Client: The target is a cytochrome c domain-containing protein from Bacteroidota.

Target sequence: MKKTLVGLALLALAGGPALAQKKPAPKAKIPAKKTATAGVPAASLLQGKSIYTQYCLTCHQADGGGVDGLNPPLTKTDYVLGDKTRLVRVLLNGLQGVDINGEPYNNVMPSQDYLNDQQMADVLTFVRNSFGNKASAVKAAEVKAVRVANKK

Starting minibinder: SRRKKEKLKRILKRMVDATKAAIRVYEAQAAAKVGGGEEAYQREHHKKNLLRLLGNYESIYDRLKRELA

Predicted starting complex, target first:
Amino acid sequence: MKKTLVGLALLALAGGPALAQKKPAPKAKIPAKKTATAGVPAASLLQGKSIYTQYCLTCHQADGGGVDGLNPPLTKTDYVLGDKTRLVRVLLNGLQGVDINGEPYNNVMPSQDYLNDQQMADVLTFVRNSFGNKASAVKAAEVKAVRVANKK
Amino acid sequence: SRRKKEKLKRILKRMVDATKAAIRVYEAQAAAKVGGGEEAYQREHHKKNLLRLLGNYESIYDRLKRELA
Repeated sequence: MKKTLVGLALLALAGGPALAQKKPAPKAKIPAKKTATAGVPAASLLQGKSIYTQYCLTCHQADGGGVDGLNPPLTKTDYVLGDKTRLVRVLLNGLQGVDINGEPYNNVMPSQDYLNDQQMADVLTFVRNSFGNKASAVKAAEVKAVRVANKK
Repeated sequence: SRRKKEKLKRILKRMVDATKAAIRVYEAQAAAKVGGGEEAYQREHHKKNLLRLLGNYESIYDRLKRELA
């Protein structure tokens, strides 16, 4: 028991004192934002990178820097780091005529609505955690909810 | 500035060439029927987007060539 790795006796550890479990799975220490940082699945990052390479890289470039005056950067923009619903709508409907970080961009981002919900979730999770970005994952259920609402 | 336009012209030439190469890959995959029905659907729609992008890049490239001539 005491030498068995914690995982086995997850709750059996010391159940008592001071939580004593070891751990540190002690509760009050777990930050409310752990899901935002530690909840970014590695599989989503790998699949998202693949999808980015296939469908996004030609415009936004390998470094996410875009093309000055044509295609906006993905690094630390309010669109990428802000409201997830708005970001999903950009993929569903495309985007034109908006300034990004105070700069205009002349190209039109076409709709990417041919991607399924999981693909959109994965690529947005990748973008939100690449190019210097750090943000919560996007889940397929979140994409589905926006897609259903977007059909109205 | 002229220097900025020359840099953008070089970038656009690369983007035109890369976009044409990507379109050829998707056309070859379509001819070989690579992937399932969903993948073929996605490939066809992405190719349409690339064709539109290529036209935009070529238009801007031609304008910059004239301005720098």

Consultant: Every structure and effect here is a computed prediction, not a measurement.

Client: The first trial makes L12A and L53N, at binder leucines resting against the target's Leu70 and Cys59, respectively. Verdict?

Consultant: Predicted to be highly beneficial, so this becomes the working design. Ala12 only grazes target Leu70, and Asn53 brushes target Cys59, Asn107, Val108 and Pro110. Binder Leu8 now meets target Gly69, while Ile11 and Met15 settle onto target Leu70. Less bulk may let the first helix sit closer to that loop, though neither mutation can be credited alone.

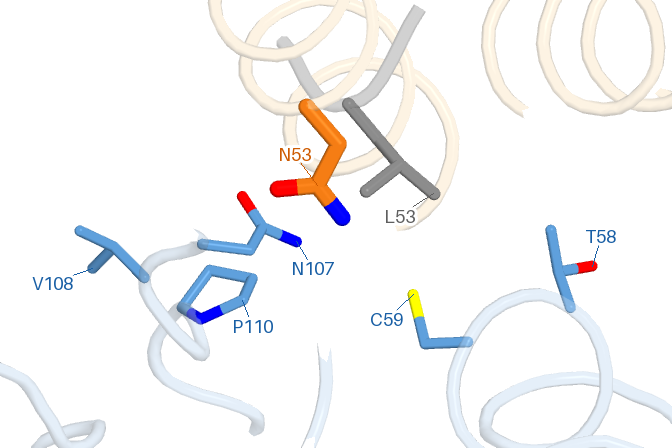
L53N, with the old side chain gray, the new one orange, and target Thr58, Cys59, Asn107, Val108 and Pro110 blue. Dashes in these pictures mark polar contacts in a single prediction; the description keeps to bonds found in a majority of the models.

Client: Binder Gln42 lies against target Tyr55 and Tyr114, hydrogen bonding to the latter's backbone and to Gln119. Binder Asn56 bonds to target Asn107. If the working design acquires Q42H and N56S, which way would binding move?

Consultant: Sharply downward, by prediction. Ser56 keeps its bond, but His42 only skims target Tyr55, and binder Tyr26, Glu38 and His46 lose hydrogen bonds. The rigid ring may fit poorly at 42 and unsettle its neighbors.

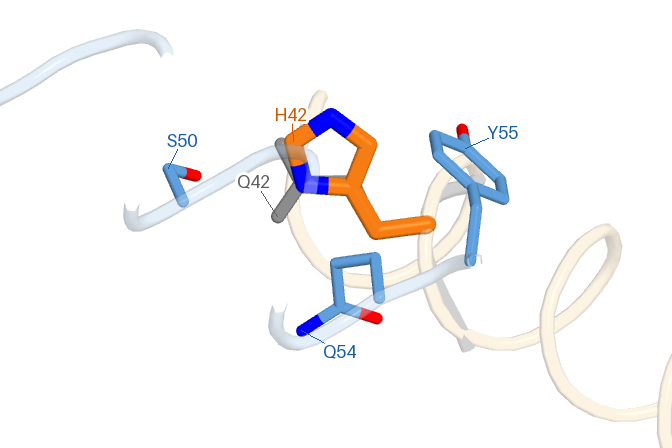
Q42H near target Ser50, Gln54 and Tyr55, with the old binder laid onto the new pose.

Client: Any benefit from N56D with I60S? Asn56 bonds to target Asn107, and Ile60 leans on target Asn106.

Consultant: None; the pair is a large predicted liability. Asp56 hardly reaches Asn107, and Ser60 has no lasting contact. Losing either the amide donor or the nonpolar surface could explain it.

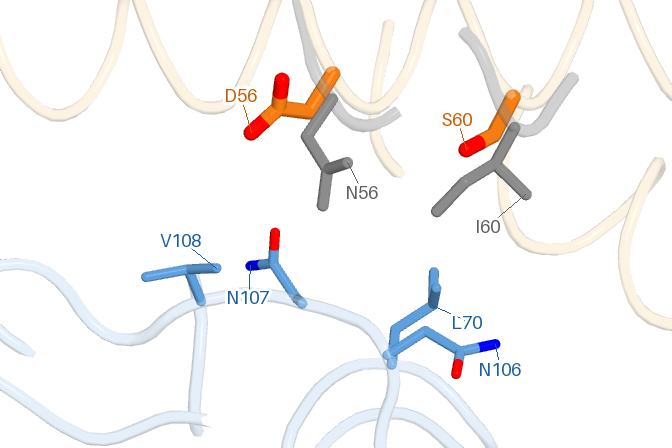
N56D and I60S beside target Leu70, Asn106, Asn107 and Val108.

Client: Binder Gln42 contacts target Tyr55, Tyr114 and Gln119. Binder His46 touches Tyr55 too, and bonds to Tyr114 and the target's Gln54 backbone. True or false: Q42N with H46A would favor binding.

Consultant: True, by a wide predicted margin, and both join the working design. Asn42 and Ala46 each nestle against both tyrosines, and Asn42 retains the Gln119 bond. Binder Ala22 meets target Thr58 as Leu50 leaves it, while binder Tyr26 and Gln29 gain contacts with Gln54. Smaller side chains plausibly allow a closer fit that outweighs the lost hydrogen bonds.

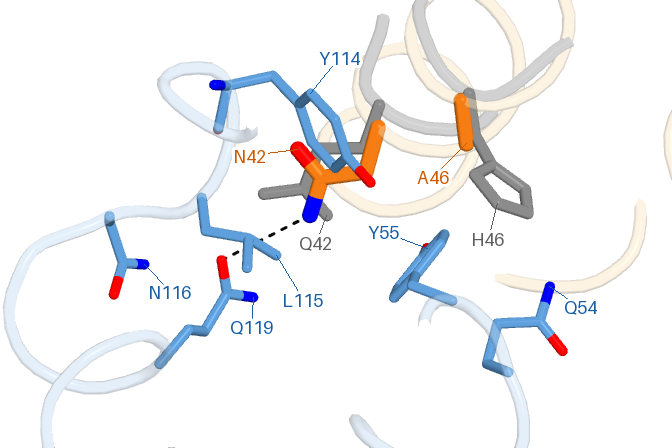
Q42N and H46A among target Gln54, Tyr55, Tyr114 and Gln119.

Client: Binder Tyr26 lies on target Gln54 and bonds to its backbone. Gain, loss or no change from Y26V?

Consultant: A large predicted loss. Val26 makes no stable contact, and binder Ala22 and Gln29 let go of target Thr58 and Gln54. Valine lacks tyrosine's reach and hydroxyl, which probably anchor this stretch of helix.

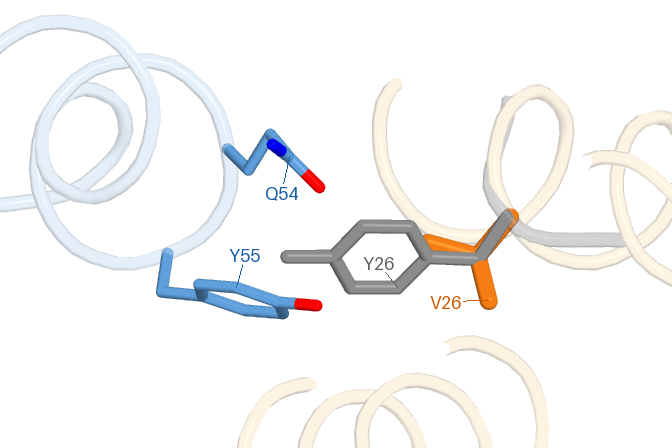
Y26V beside target Gln54 and Tyr55.

Client: E6K with Y26L replaces that same tyrosine and a glutamate with no regular target contact. True or false: this makes a weaker binder.

Consultant: True, it is predicted to be weaker. Lys6 stays unengaged, and Leu26 just brushes target Gln54. Leucine cannot supply the hydroxyl's bond, a likely cause, although the charge reversal may also matter.

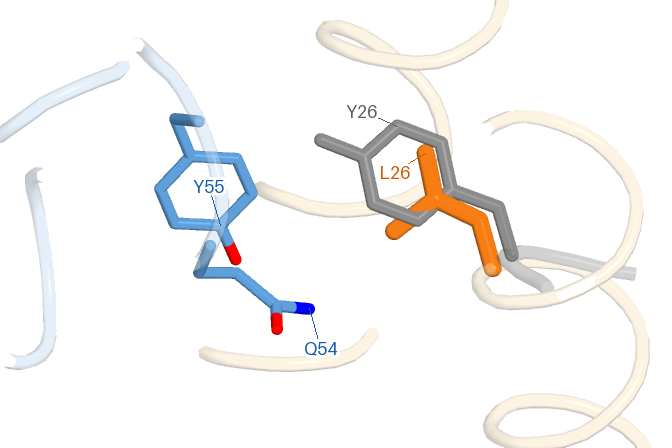
Y26L beside target Gln54 and Tyr55.

Client: Binder Leu8 covers target Gly69 and Leu70, and binder Met15 covers target Val67 and Leu70. Verdict on L8Q with M15F?

Consultant: Severely detrimental in the prediction. The complex has no reliable arrangement, so new contacts cannot be read. A polar glutamine may suit this nonpolar patch badly, or a stiff phenyl ring may not fit where methionine bends.

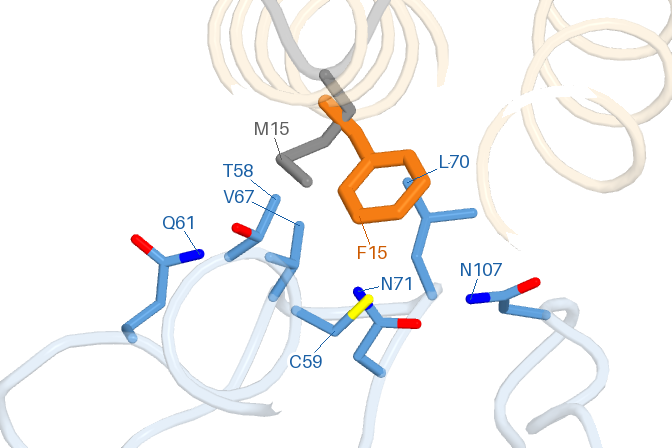
M15F with target Thr58, Val67, Leu70 and nearby residues.

Client: Binder Glu38 hydrogen bonds to target Asn116. Supposing the working design takes E38M, where would binding go?

Consultant: Probably nowhere; the prediction stays about flat, and the mutation is not kept. Met38 lightly touches target Asn116 and Gln119. The lost bond seems to be worth little, perhaps because water can replace it.

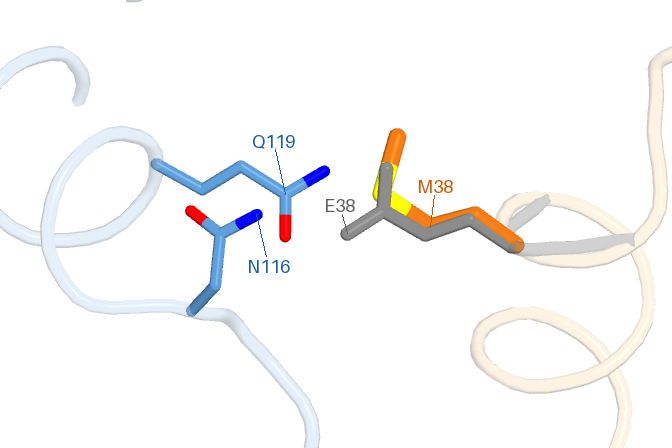
E38M near target Asn116 and Gln119.

Client: Any benefit from Y26L with N56Y? Tyr26 holds target Gln54, and Asn56 bonds to target Asn107.

Consultant: No predicted benefit and no harm, so the working design stands. Leu26 barely reaches Gln54, while Tyr56 lies against target Leu70 and Asn107 and bonds to the latter's backbone. Binder Leu8 loses target Gly69, and Ile11 and Met15 come off Leu70. The new tyrosine may offset the loss of the old one.

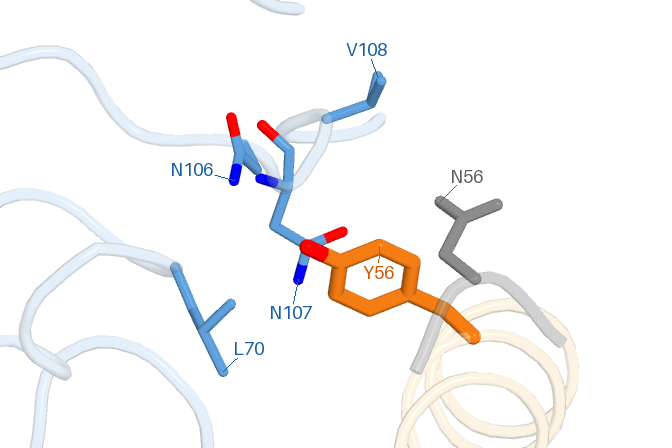
N56Y among target Leu70, Asn106, Asn107 and Val108.

Client: True or false: E38N, replacing the glutamate bonded to target Asn116, would favor binding.

Consultant: False; predicted binding is essentially unaffected, and Glu38 stays. Asn38 bonds to target Gln119 instead, again suggesting a tolerant position.

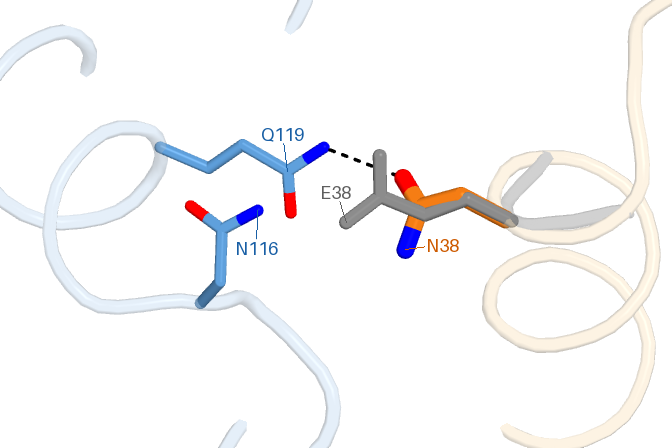
E38N near target Asn116 and Gln119.

Client: Binder Ile11 rests on target Leu70. Gain, loss or no change from I11N?

Consultant: A predicted gain, carried into the working design. Asn11 sits against target Val67 and bonds to the backbone of target Asp68, which binder Lys7 now touches too. The amide likely helps by pairing with the loop's backbone, as isoleucine's side chain cannot.

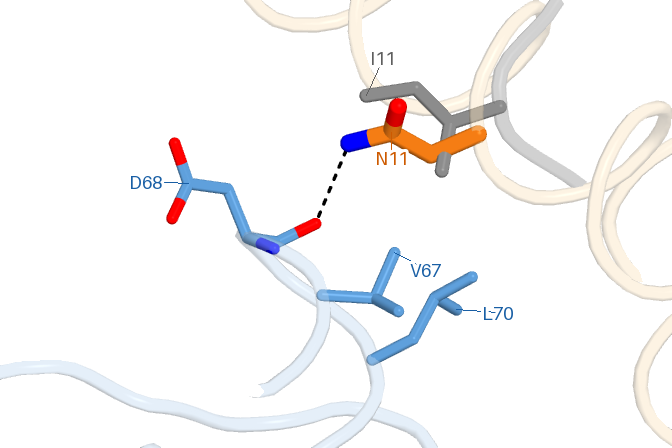
I11N beside target Val67, Asp68 and Leu70.

Client: Binder Ala12 grazes target Leu70, and binder Gln29 bonds to target Gln54. True or false: A12M with Q29L weakens binding.

Consultant: True, and the predicted drop is large. Met12 presses on Leu70, but Leu29 finds no steady partner. Binder Ala22 and Tyr26 lose packing, and binder Asn53 loses a bond to target Asn107. Bulk at 12 may wedge the partners apart, the missing amide at 29 may loosen them, or both.

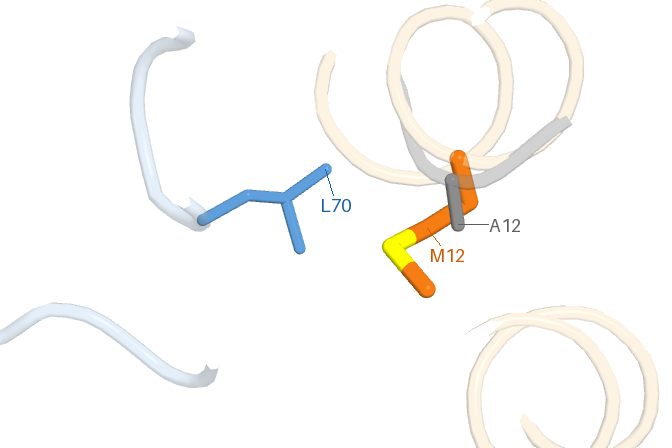
A12M beside target Leu70.

Client: Binder Arg14 skims target Val67, while binder Asn49 lies on target Pro110 and bonds to the Ser111 backbone. Verdict on R14W with N49Y?

Consultant: Detrimental, as modelled. Trp14 meets target Gln61, and Tyr49 spreads over target Pro110, Ser111 and Tyr114 and bonds to Asp113. Binder Tyr26 and Ala46 gain packing too. These added contacts don't explain the decline, though the lost backbone bond might contribute.

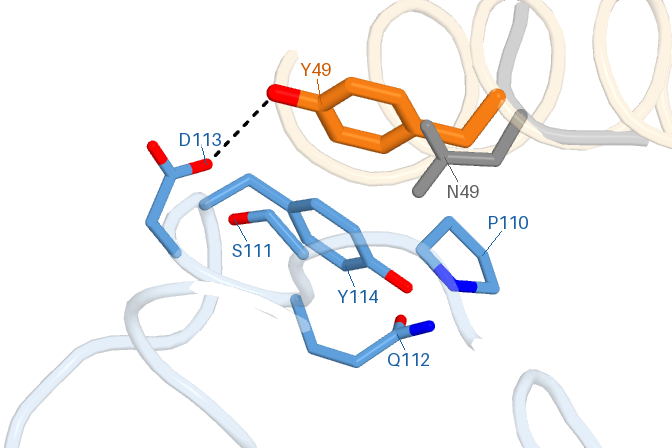
N49Y along target Pro110, Ser111, Gln112, Asp113 and Tyr114.

Client: If A12G trims the alanine that grazes target Leu70, which way would binding move?

Consultant: It is expected to stay level, and Ala12 remains. Gly12 still grazes Leu70, so the methyl group apparently adds little.

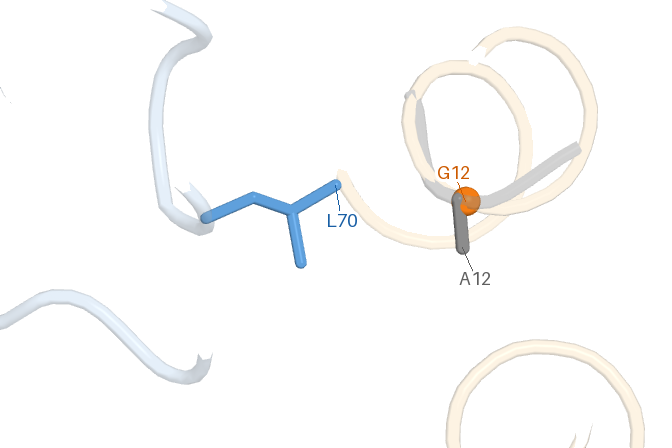
A12G beside target Leu70.

Client: Any benefit from R14V, where the arginine only skims target Val67?

Consultant: Neither benefit nor harm is predicted, so it is not adopted. Val14 has no persistent contact, which fits a position at the interface's edge.

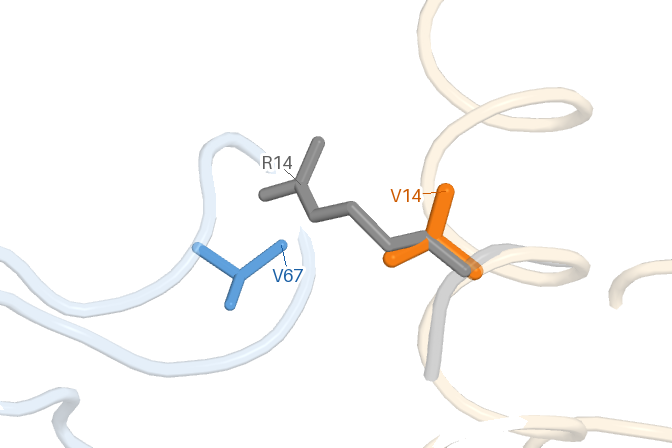
R14V near target Val67.

Client: Binder Met15 spans target Thr58, Val67 and Leu70, and binder Gln29 bonds to target Gln54. True or false: M15I with Q29W would favor binding.

Consultant: False; it is predicted to disfavor binding. Ile15 makes only glancing contacts and Trp29 no steady ones. Binder Tyr26 loses its packing on Gln54, although binder Arg43 picks up target Gln54 and Tyr55. Either isoleucine's shorter reach or the lost amide could be responsible.

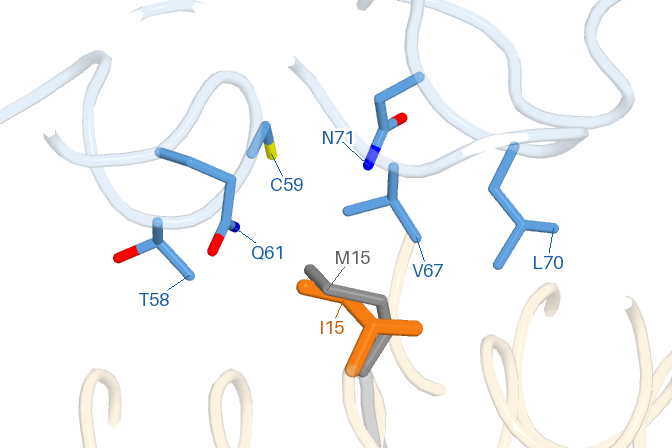
M15I among target Thr58, Gln61, Val67, Leu70 and Asn71.

Client: Binder Glu38 bonds to target Asn116, and binder Asn56 now only brushes target Asn107 and Val108. Gain, loss or no change from E38T with N56Q?

Consultant: No real predicted change, and neither is kept. Thr38 skims target Gln119, while Gln56 lies against Val108 and bonds to its backbone. The bonds lost and gained may cancel, or both may matter little.

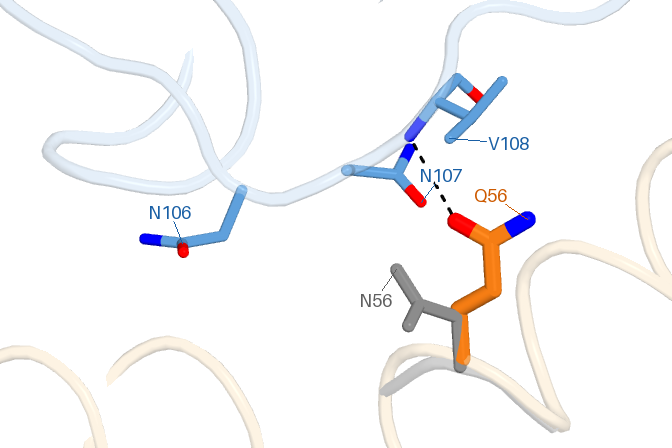
N56Q beside target Asn106, Asn107 and Val108.

Client: Binder His45 rests on target Tyr114, and Asn56 has those same light contacts. True or false: H45I with N56S makes a weaker binder.

Consultant: False; predicted binding barely shifts, and the working design stands. Ile45 still covers Tyr114, and Ser56 brushes target Asn107. Binder Tyr41 loses its packing, and Asn42 and Asn53 lose hydrogen bonds, so the contacts don't fully explain the level result. Serine's apparent harmlessness here points toward Q42H as the trouble in their earlier pairing.

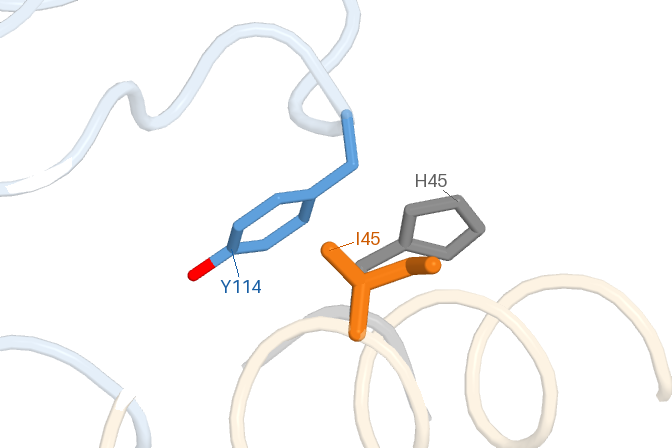
H45I beside target Tyr114.

Client: Which design is best overall?

Consultant: The one carrying I11N, L12A, Q42N, H46A and L53N. It is predicted to bind far better than the start, with a confidently modelled interface.

Final sequence: SRRKKEKLKRNAKRMVDATKAAIRVYEAQAAAKVGGGEEAYNREHAKKNLLRNLGNYESIYDRLKRELA

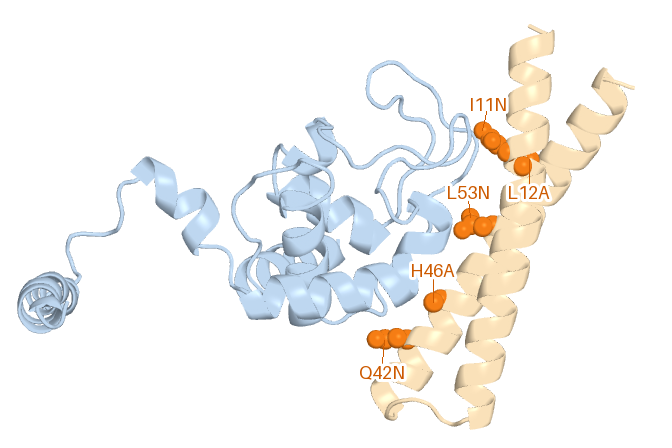
The whole final complex, with the target pale blue, the binder pale orange and side chains that differ from the start as orange spheres.

Client: What does this target want from a binder?

Consultant: On the binder's first helix, the predictions favor nonpolar Leu8 and flexible Met15 against the target loop from Val67 to Leu70. Beside them, binder Asn11 bonds to the backbone of target Asp68, and binder Lys7 forms a salt bridge with its side chain. Farther along, binder Ala22 meets target Thr58, and binder Tyr26 and Gln29 hold target Gln54. Asn11 and Tyr26 have the clearest support, since single mutations isolate them.

On the second helix, they favor compact Asn42 and Ala46 at the target's Tyr55 and Tyr114 patch, with binder Tyr41 and His45 alongside. Binder Asn49, Asn53 and Tyr57 supply hydrogen bonds to the target's loops, and Ile60 covers target Asn106. Binder positions 14 and 38 tolerate the changes tried, and 12 does well when small.

They disfavor shrinking binder Tyr26 to valine. On the less certain evidence of paired mutations, they also argue against bulk at 12 or 49, histidine at 42, and replacing Leu8, Met15, Gln29 or Ile60. Overall, they favor close fit and well-placed backbone hydrogen bonds over larger side chains that merely add contact.